# Mutating a minibinder against a DNA repair methyltransferase

Our starting design is a helical minibinder of 64 residues, and modelling cannot say with confidence where it sits on its target, the methylated-DNA--[protein]-cysteine S-methyltransferase of Pseudodesulfovibrio sp. Every structure and binding effect we discuss is computed, and none is measured in a laboratory.

Target sequence: MTQSSQTILYTTAETRYGTLLAAFSANGLCSLEFGEDVPSLTRSVGDRFPDATVLADQDALKEPLAAILAFLDDPAQPLNLPLDPQGTPFQHKVWDELANIPTGETRTYAQVAQAIGRPSSVRAVASAVGRNRLAVVIPCHRVIRSDGTLGGFHWGLTRKAALLANEGVTGFKNTAC

Starting binder sequence: QSYYRRNGYRDQFGYTQDDWQEMFQLLHEMREELIRRHGGPENVTPEQRRAMVREFRREFRRRQ

In silico complex, binder last:
């Protein structure tokens, strides 16, 4: 039996984008994901934190969840919660740059690569963008391909299009990759 | 780190990193005590858990 030094608490909600799971470590929000059902989302969070004790706690997480839901409805407003995205130093560099993309705007993968000083690393940037597990909070949905197609989104291109539409973004091509 | 603000900023928009860590640790300690008091997690009712969460909120606010 692994002696757990980490507890992950989670809660779920139904949203217009599907089922949402929010998971928290002692350091903050470490997973914010959309999916089809609670069991599959719960399995996903357990797989990412195999040495952690993972517990549902809707009562203790009521206020953070309410803040997240309000943020999803109006992401131009700040989300006042600590974040704990798990990743490599390169992934963090990419995600920091994504956080600079204003609500209602997009960037291409090449533009992100250039902005972090790695213009020859577009494929590595795209991989890092796709590894984000904090939906909307780290706005990977705002990164699209240079030809105007959506590219990828960990939670599906239908959701990516809906998130962009909620932010007033137009002109992207709604073709799945 | 780069995804949040520090240095007393919690009074403007919510939790600082240190406040969150204190909150999470307090909740963990209170959950463990509740479980110990009742002899295992299977012996804790939903009502007892909710009461513990209410007390946790009062205690955390008191420490602020």
């Amino acid at each position: 039996m692994t002696q757990s030094s980490q507890t992950i608490l989670y809660t779920t909600a139904e949203t217009r984008y599907g089922t949402l799971l929010a998971a928290f470590s002692a350091n903050g929000l470490c997973s914010l994901e959309f999916g089809e059902d609670v069991p599959s989302l719960t399995r996903s969070v357990g797989d990412r934190f195999p040495d952690a004790t993972v517990l549902a706690d809707q009562d203790a997480l009521k206020e953070p969840l309410a803040a997240i839901l309000a943020f999803l409805d109006d992401p131009a407003q700040p989300l006042n919660l600590p974040l704990d995205p798990q990743g490599t130093p390169f992934q963090h560099k990419v995600w920091d740059e994504l956080a600079n993309i204003p609500t209602g705007e997009t960037r291409t993968y090449a533009q992100v690569a250039q902005a972090i000083g790695r213009p020859s690393s577009v494929r590595a940037v795209a991989s890092a963008v796709g590894r984000n597990r904090l939906a909307v909070v780290i706005p990977c949905h705002r990164v699209i391909r240079s030809d105007g197609t959506l590219g990828g989104f960990h939670w599906g291109l239908t959701r990516k299009a809906a998130l962009l539409a909620n932010e007033g973004v137009t002109g992207f091509k709604n073709t799945a990759c | 780190q780069s995804y949040y603000r520090r240095n007393g900023y919690r009074d403007q928009f919510g939790y600082t990193q240190d406040d969150w860590q204190e909150m999470f640790q307090l909740l963990h300690e209170m959950r463990e005590e509740l479980i110990r008091r009742h002899g295992g997690p299977e012996n804790v009712t939903p009502e007892q858990r909710r009461a513990m969460v209410r007390e946790f909120r009062r205690e955390f606010r008191r420490r602020q």

Each variant is built from, and compared with, the best design so far, which we call the parent sequence. All mutations are in the binder.

## Q17Y

Gln17, in the binder's second helix, has no partner we can assign. Does Q17Y reduce the hold on the target?

Yes, the predicted hold is reduced. The placement remains uncertain, so contacts cannot tell us why, and we keep Gln17.

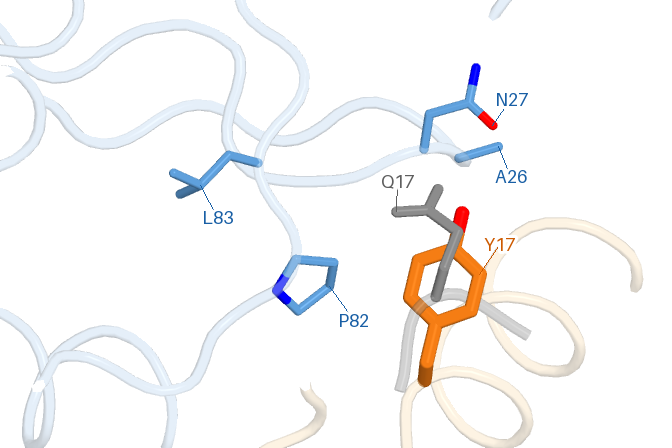
Q17Y with target Ala26, Asn27, Pro82 and Leu83, showing the old side chain in gray, the new one in orange and target residues in blue. Each close-up shows one of several predicted models, with close polar atoms joined by dashes; a bond that most other predictions lack is treated as absent in the text.

## F24H

Binder Phe24 lies on the same helix, its contacts also unknown. How does F24H compare with the parent sequence?

It probably underperforms, and it has no reliable placement either. Histidine is more polar than phenylalanine, so the loss of a hydrophobic face may matter. Phe24 stays.

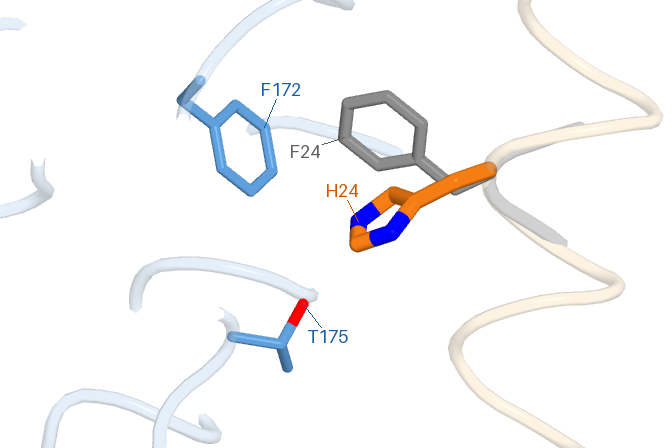
F24H with target Phe172 and Thr175, the old binder laid onto the new pose.

## Y3V and F13E

Binder Tyr3 is in the first helix and Phe13 in a loop, neither with known partners. What verdict would you give Y3V with F13E?

Unfavourable: predicted binding goes down, and both are dropped. With the aromatic rings removed together and the position still unsettled, we cannot divide the blame.

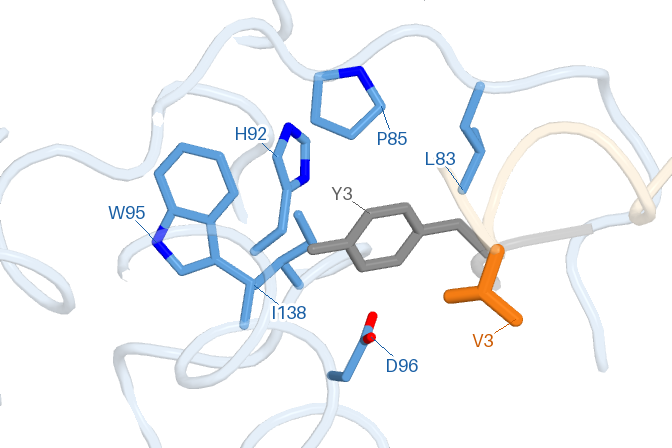
Y3V with target Leu83, Pro85, His92, Trp95, Asp96 and Ile138.

## R5E and G14L

Binder Arg5, in the first helix, and Gly14, in the loop, likewise lack assignable contacts. How does R5E with G14L stack up?

It comes out ahead in predicted binding and becomes the parent sequence. The binder now takes a definite position, with Leu14 resting against target Asn80 and Glu5 making no lasting contact. Leucine may add packing or stiffen the loop, while glutamate alters the charge, but neither mutation is tested alone.

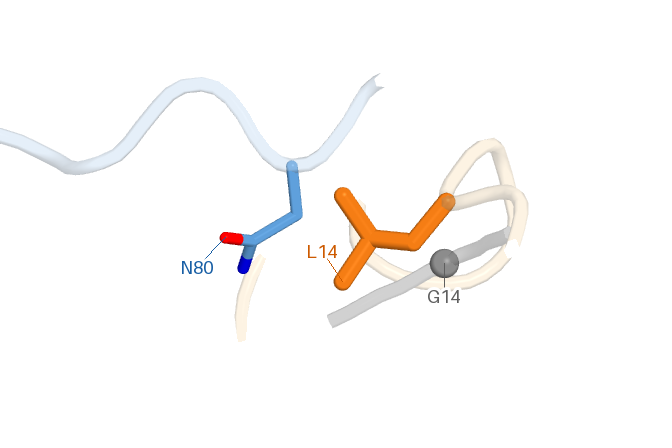
G14L with target Asn80.

## Y4R and R31Y

Binder Tyr4 has no consistent partner here, while Arg31, in the second helix, leans on target Leu55. Would you expect Y4R with R31Y to keep, gain or lose binding?

It is likely to lose binding, and the modelled placement becomes uncertain again. Losing the flexible arginine at 31 or the ring at 4 could be responsible. We keep neither mutation.

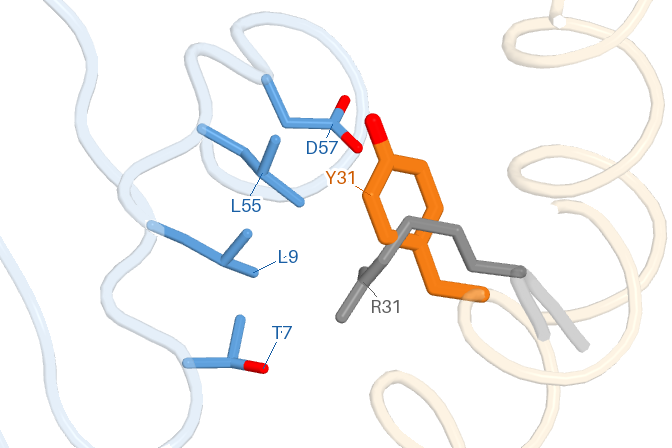
R31Y with target Thr7, Leu9, Leu55 and Asp57.

## M23F

Met23, in the binder's second helix, makes no persistent contact. Does M23F retain, exceed or fall short of the parent sequence's binding?

It is predicted to exceed it, and we carry it forward. Phe23 only grazes target Ala60 and Leu61, while binder Arg31 gains a salt bridge to target Asp57. The rigid ring may help more by settling the helix than by direct packing.

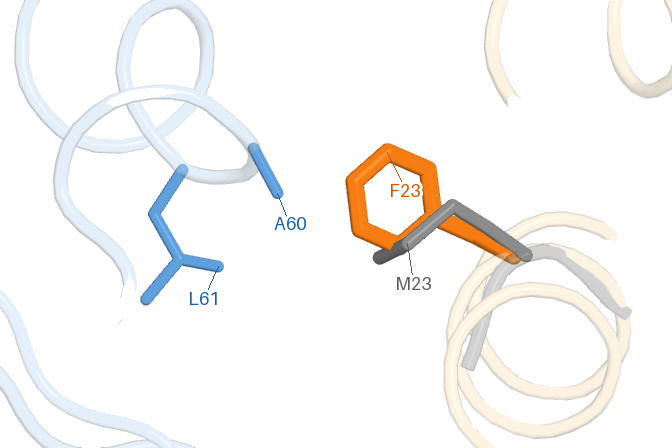
M23F with target Ala60 and Leu61.

## E29A

Binder Glu29, also in the second helix, has no regular partner on the target. Does E29A loosen the hold?

Yes, the computed hold weakens, so Glu29 stays. Alanine does not engage the target either, leaving the loss unexplained by contacts. Perhaps the glutamate supports the binder's own fold or charge balance.

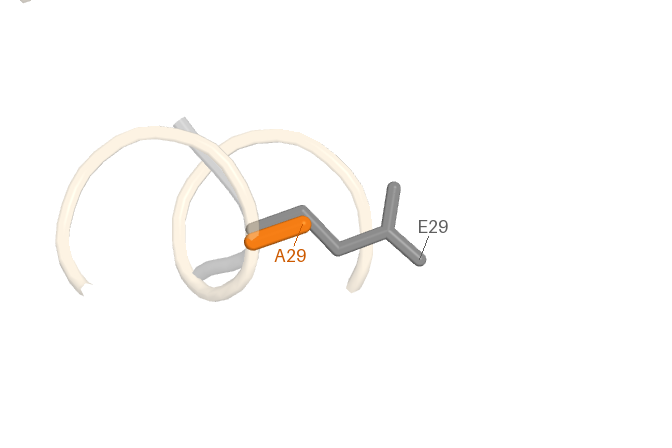
E29A, with no target residue close enough to draw.

## Y3R and Y4F

Binder Tyr3 lacks a stable contact, but Tyr4 now lies against target Ala67 and Ala70 and hydrogen bonds to the Ala67 backbone. How would you rate Y3R with Y4F?

It probably matches the parent sequence, which we keep. Neither new residue holds a target contact, and binder Arg31 leaves target Leu55. Tyr4's hydrogen bond thus seems dispensable, unless Arg3 somehow compensates.

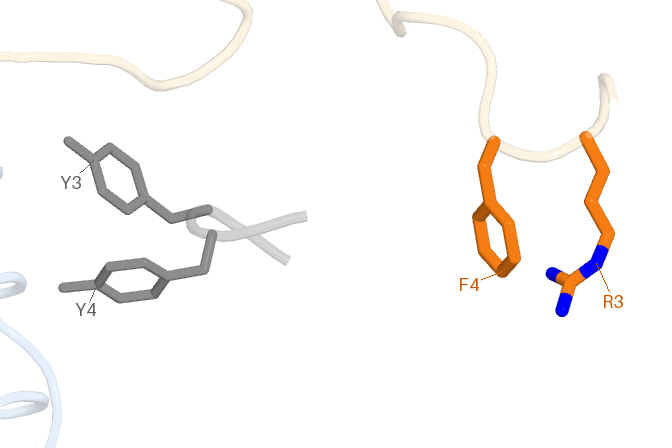
Y4F and Y3R, the old binder laid onto the new pose, with no target residue close enough to draw.

## F24V

Binder Phe24 now sits against target Thr7, Leu9, Ser25 and Ala26. What is your verdict on F24V?

Strongly unfavourable: predicted binding drops sharply, and the binder loses its defined position. Valine is hydrophobic, but probably too short to cover this patch, and its branched shape suits helices less well. We keep phenylalanine.

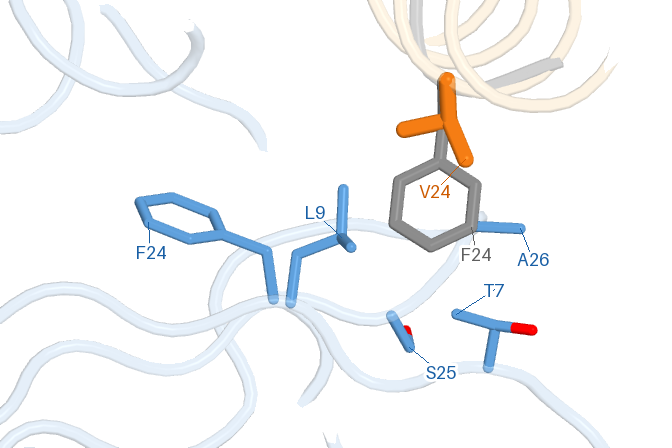
F24V with target Thr7, Leu9, Phe24, Ser25 and Ala26.

## L14V and L27A

Binder Leu14 rests on target Asn80, and Leu27, in the second helix, on target Ala60. Where does L14V with L27A stand against the parent sequence?

Far behind in predicted binding, so we discard it. Both shorter side chains merely brush their former partners. Lost packing is the likely cause, though this variant alone cannot say at which position.

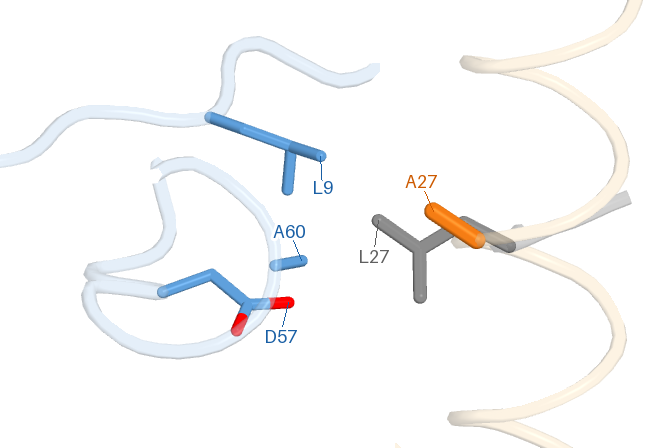
L27A with target Leu9, Asp57 and Ala60.

## L14V

Now only binder Leu14, against target Asn80, is shortened. Should L14V keep, gain or lose binding?

It is predicted to keep it, although Val14 scarcely reaches Asn80. That points to L27A as the main source of the previous loss, presumably because alanine leaves a gap over target Ala60. The parent sequence is unchanged.

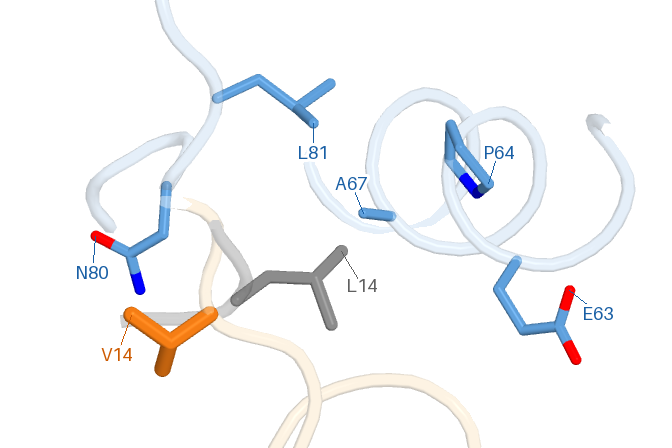
L14V with target Glu63, Pro64, Ala67, Asn80 and Leu81.

## F24T

We return to binder Phe24, covering target Thr7, Leu9, Ser25 and Ala26. Does F24T retain, exceed or fall short of the parent sequence's binding?

It falls far short in the prediction, with no dependable placement, and is dropped. Threonine resembles valine in shape but carries a hydroxyl. Taken with the histidine result, their losses suggest that this position needs both size and hydrophobicity.

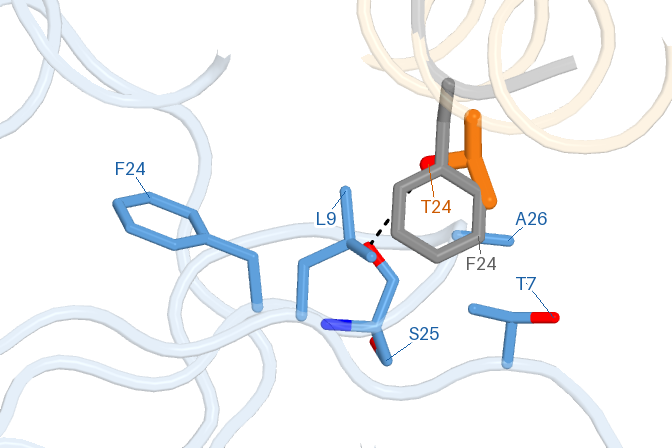
F24T with target Thr7, Leu9, Phe24, Ser25 and Ala26.

## H28F

Binder His28, a helical turn beyond Phe24, just skims target Thr7. Does H28F reduce the hold?

No, the predicted hold becomes much firmer, and this variant is our new parent sequence. Phe28 spreads across target Thr7, Leu9, Phe24, Ser25 and Ala26, probably burying this surface better than polar histidine can.

The binder also shifts. Its Tyr3 meets target Leu69, its Tyr9 meets target Ala66, and its Tyr15 backbone hydrogen bonds to target Asn80. In exchange, binder Tyr15 leaves target Leu81, binder Trp20 leaves target Phe24, and binder Gln17 loses a hydrogen bond to the target's Asn27 backbone. Some of the gain may come from this rearrangement.

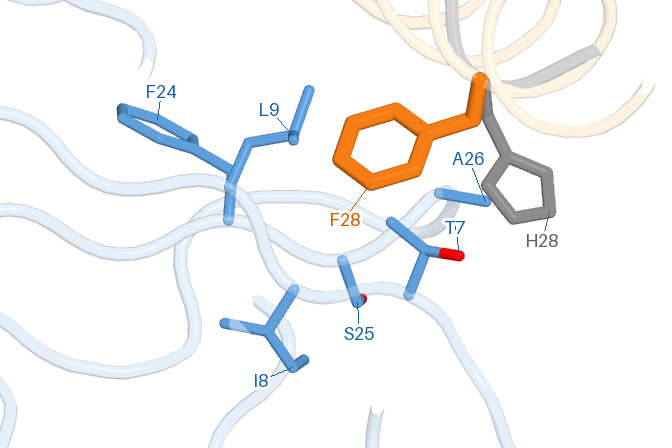
H28F with target Thr7, Ile8, Leu9, Phe24, Ser25 and Ala26, the old binder laid onto the new pose.

## R31M

Binder Arg31 forms a salt bridge with target Asp57. How does R31M compare?

It probably matches the parent sequence, so Arg31 stays. Met31 settles against target Leu9, binder Arg49 gains a hydrogen bond to the target's Ala56 backbone, and binder Tyr3 slips off target Ala66. The new contacts may offset the lost ones.

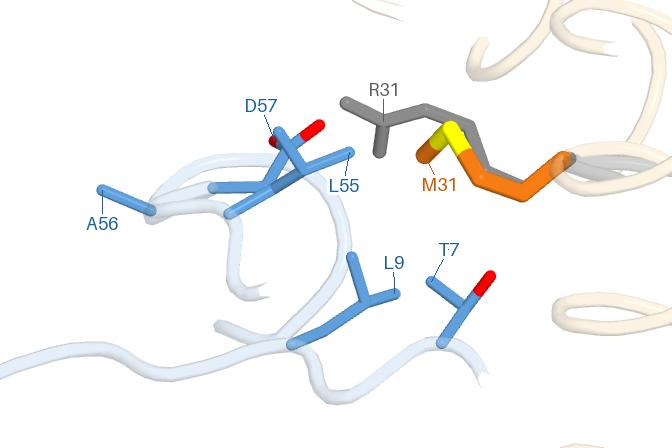
R31M with target Thr7, Leu9, Leu55, Ala56 and Asp57.

## W20Y

Trp20, in the binder's second helix, spans target Glu63, Pro64, Asn80, Leu81 and Pro82. What verdict does W20Y deserve?

Neutral: predicted binding is flat, and we keep Trp20. Tyr20 preserves all those partners except Glu63, which binder Tyr15 picks up, while binder Gln17 reaches target Asn80. A smaller aromatic ring appears sufficient against these prolines.

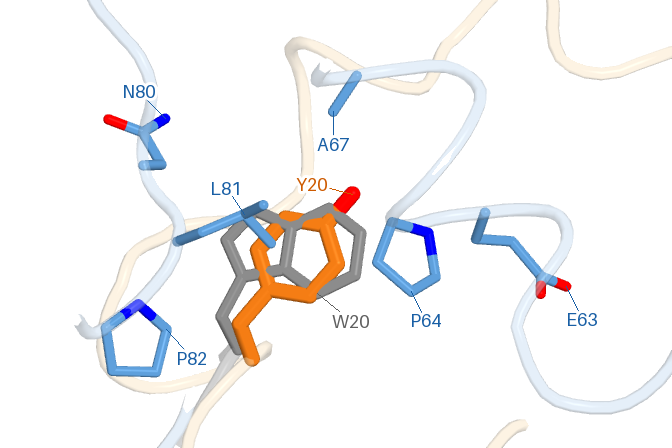
W20Y with target Glu63, Pro64, Ala67, Asn80, Leu81 and Pro82.

## W20Y and R31M

With binder Trp20 still over the target's prolines and Arg31 paired with target Asp57, how do W20Y and R31M stack up together?

Roughly level in predicted binding, so neither is adopted. Tyr20 covers target Pro64 and Asn80 through Pro82, Met31 meets target Leu9, and the other adjustments of both single variants recur. The mutations appear to act independently.

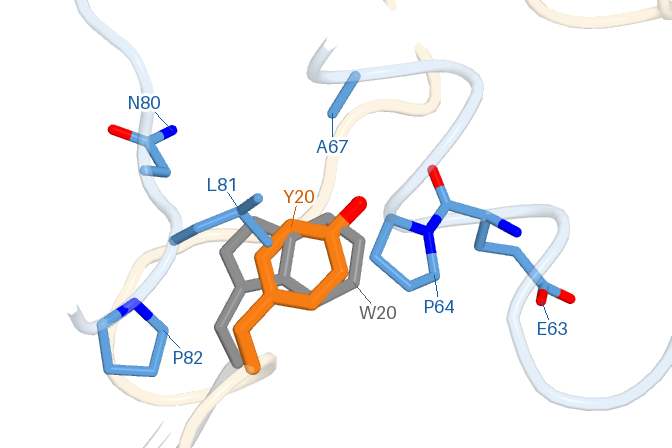
W20Y in the double variant, with target Glu63, Pro64, Ala67, Asn80, Leu81 and Pro82.

## What this target wants from a binder

The best design carries R5E, G14L, M23F and H28F. It has a confidently modelled interface and is predicted to bind far better than the start.

Final binder sequence: QSYYERNGYRDQFLYTQDDWQEFFQLLFEMREELIRRHGGPENVTPEQRRAMVREFRREFRRRQ

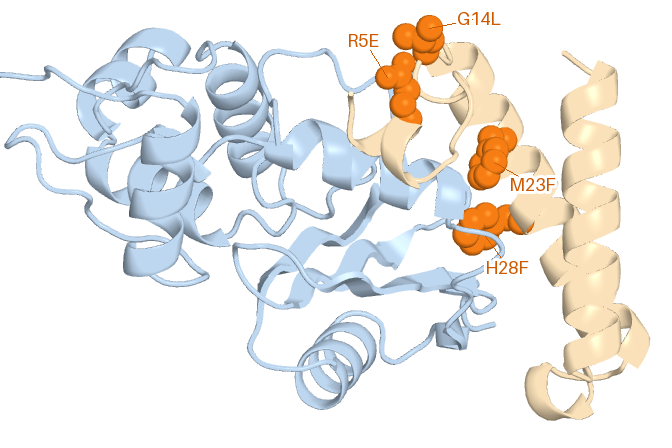
The whole final complex, with the target pale blue, the binder pale orange and side chains that differ from the start as orange spheres.

The predictions favor large hydrophobic side chains along one face of the binder's second helix. Phe28 covers the target patch around Thr7, Leu9 and Ala26, while binder Phe24 now lies against target Phe24, Pro64, Leu81 and Pro82. Leu27 meets target Leu9 and Ala60, Phe23 meets target Glu63 and Pro64, and position 20 accepts tryptophan or tyrosine.

Around this core, the binder's arginines face acidic target residues: Arg31 and Arg49 pair with Asp57, and Arg57 with Asp59 and Glu63. Of these arginines only Arg31 is tested, and methionine serves about as well there.

The predictions argue against small or polar side chains at binder position 24, histidine at 28 and, by inference, alanine at 27. They also favor keeping Glu29, a reminder that a residue without target contacts is not always free to change.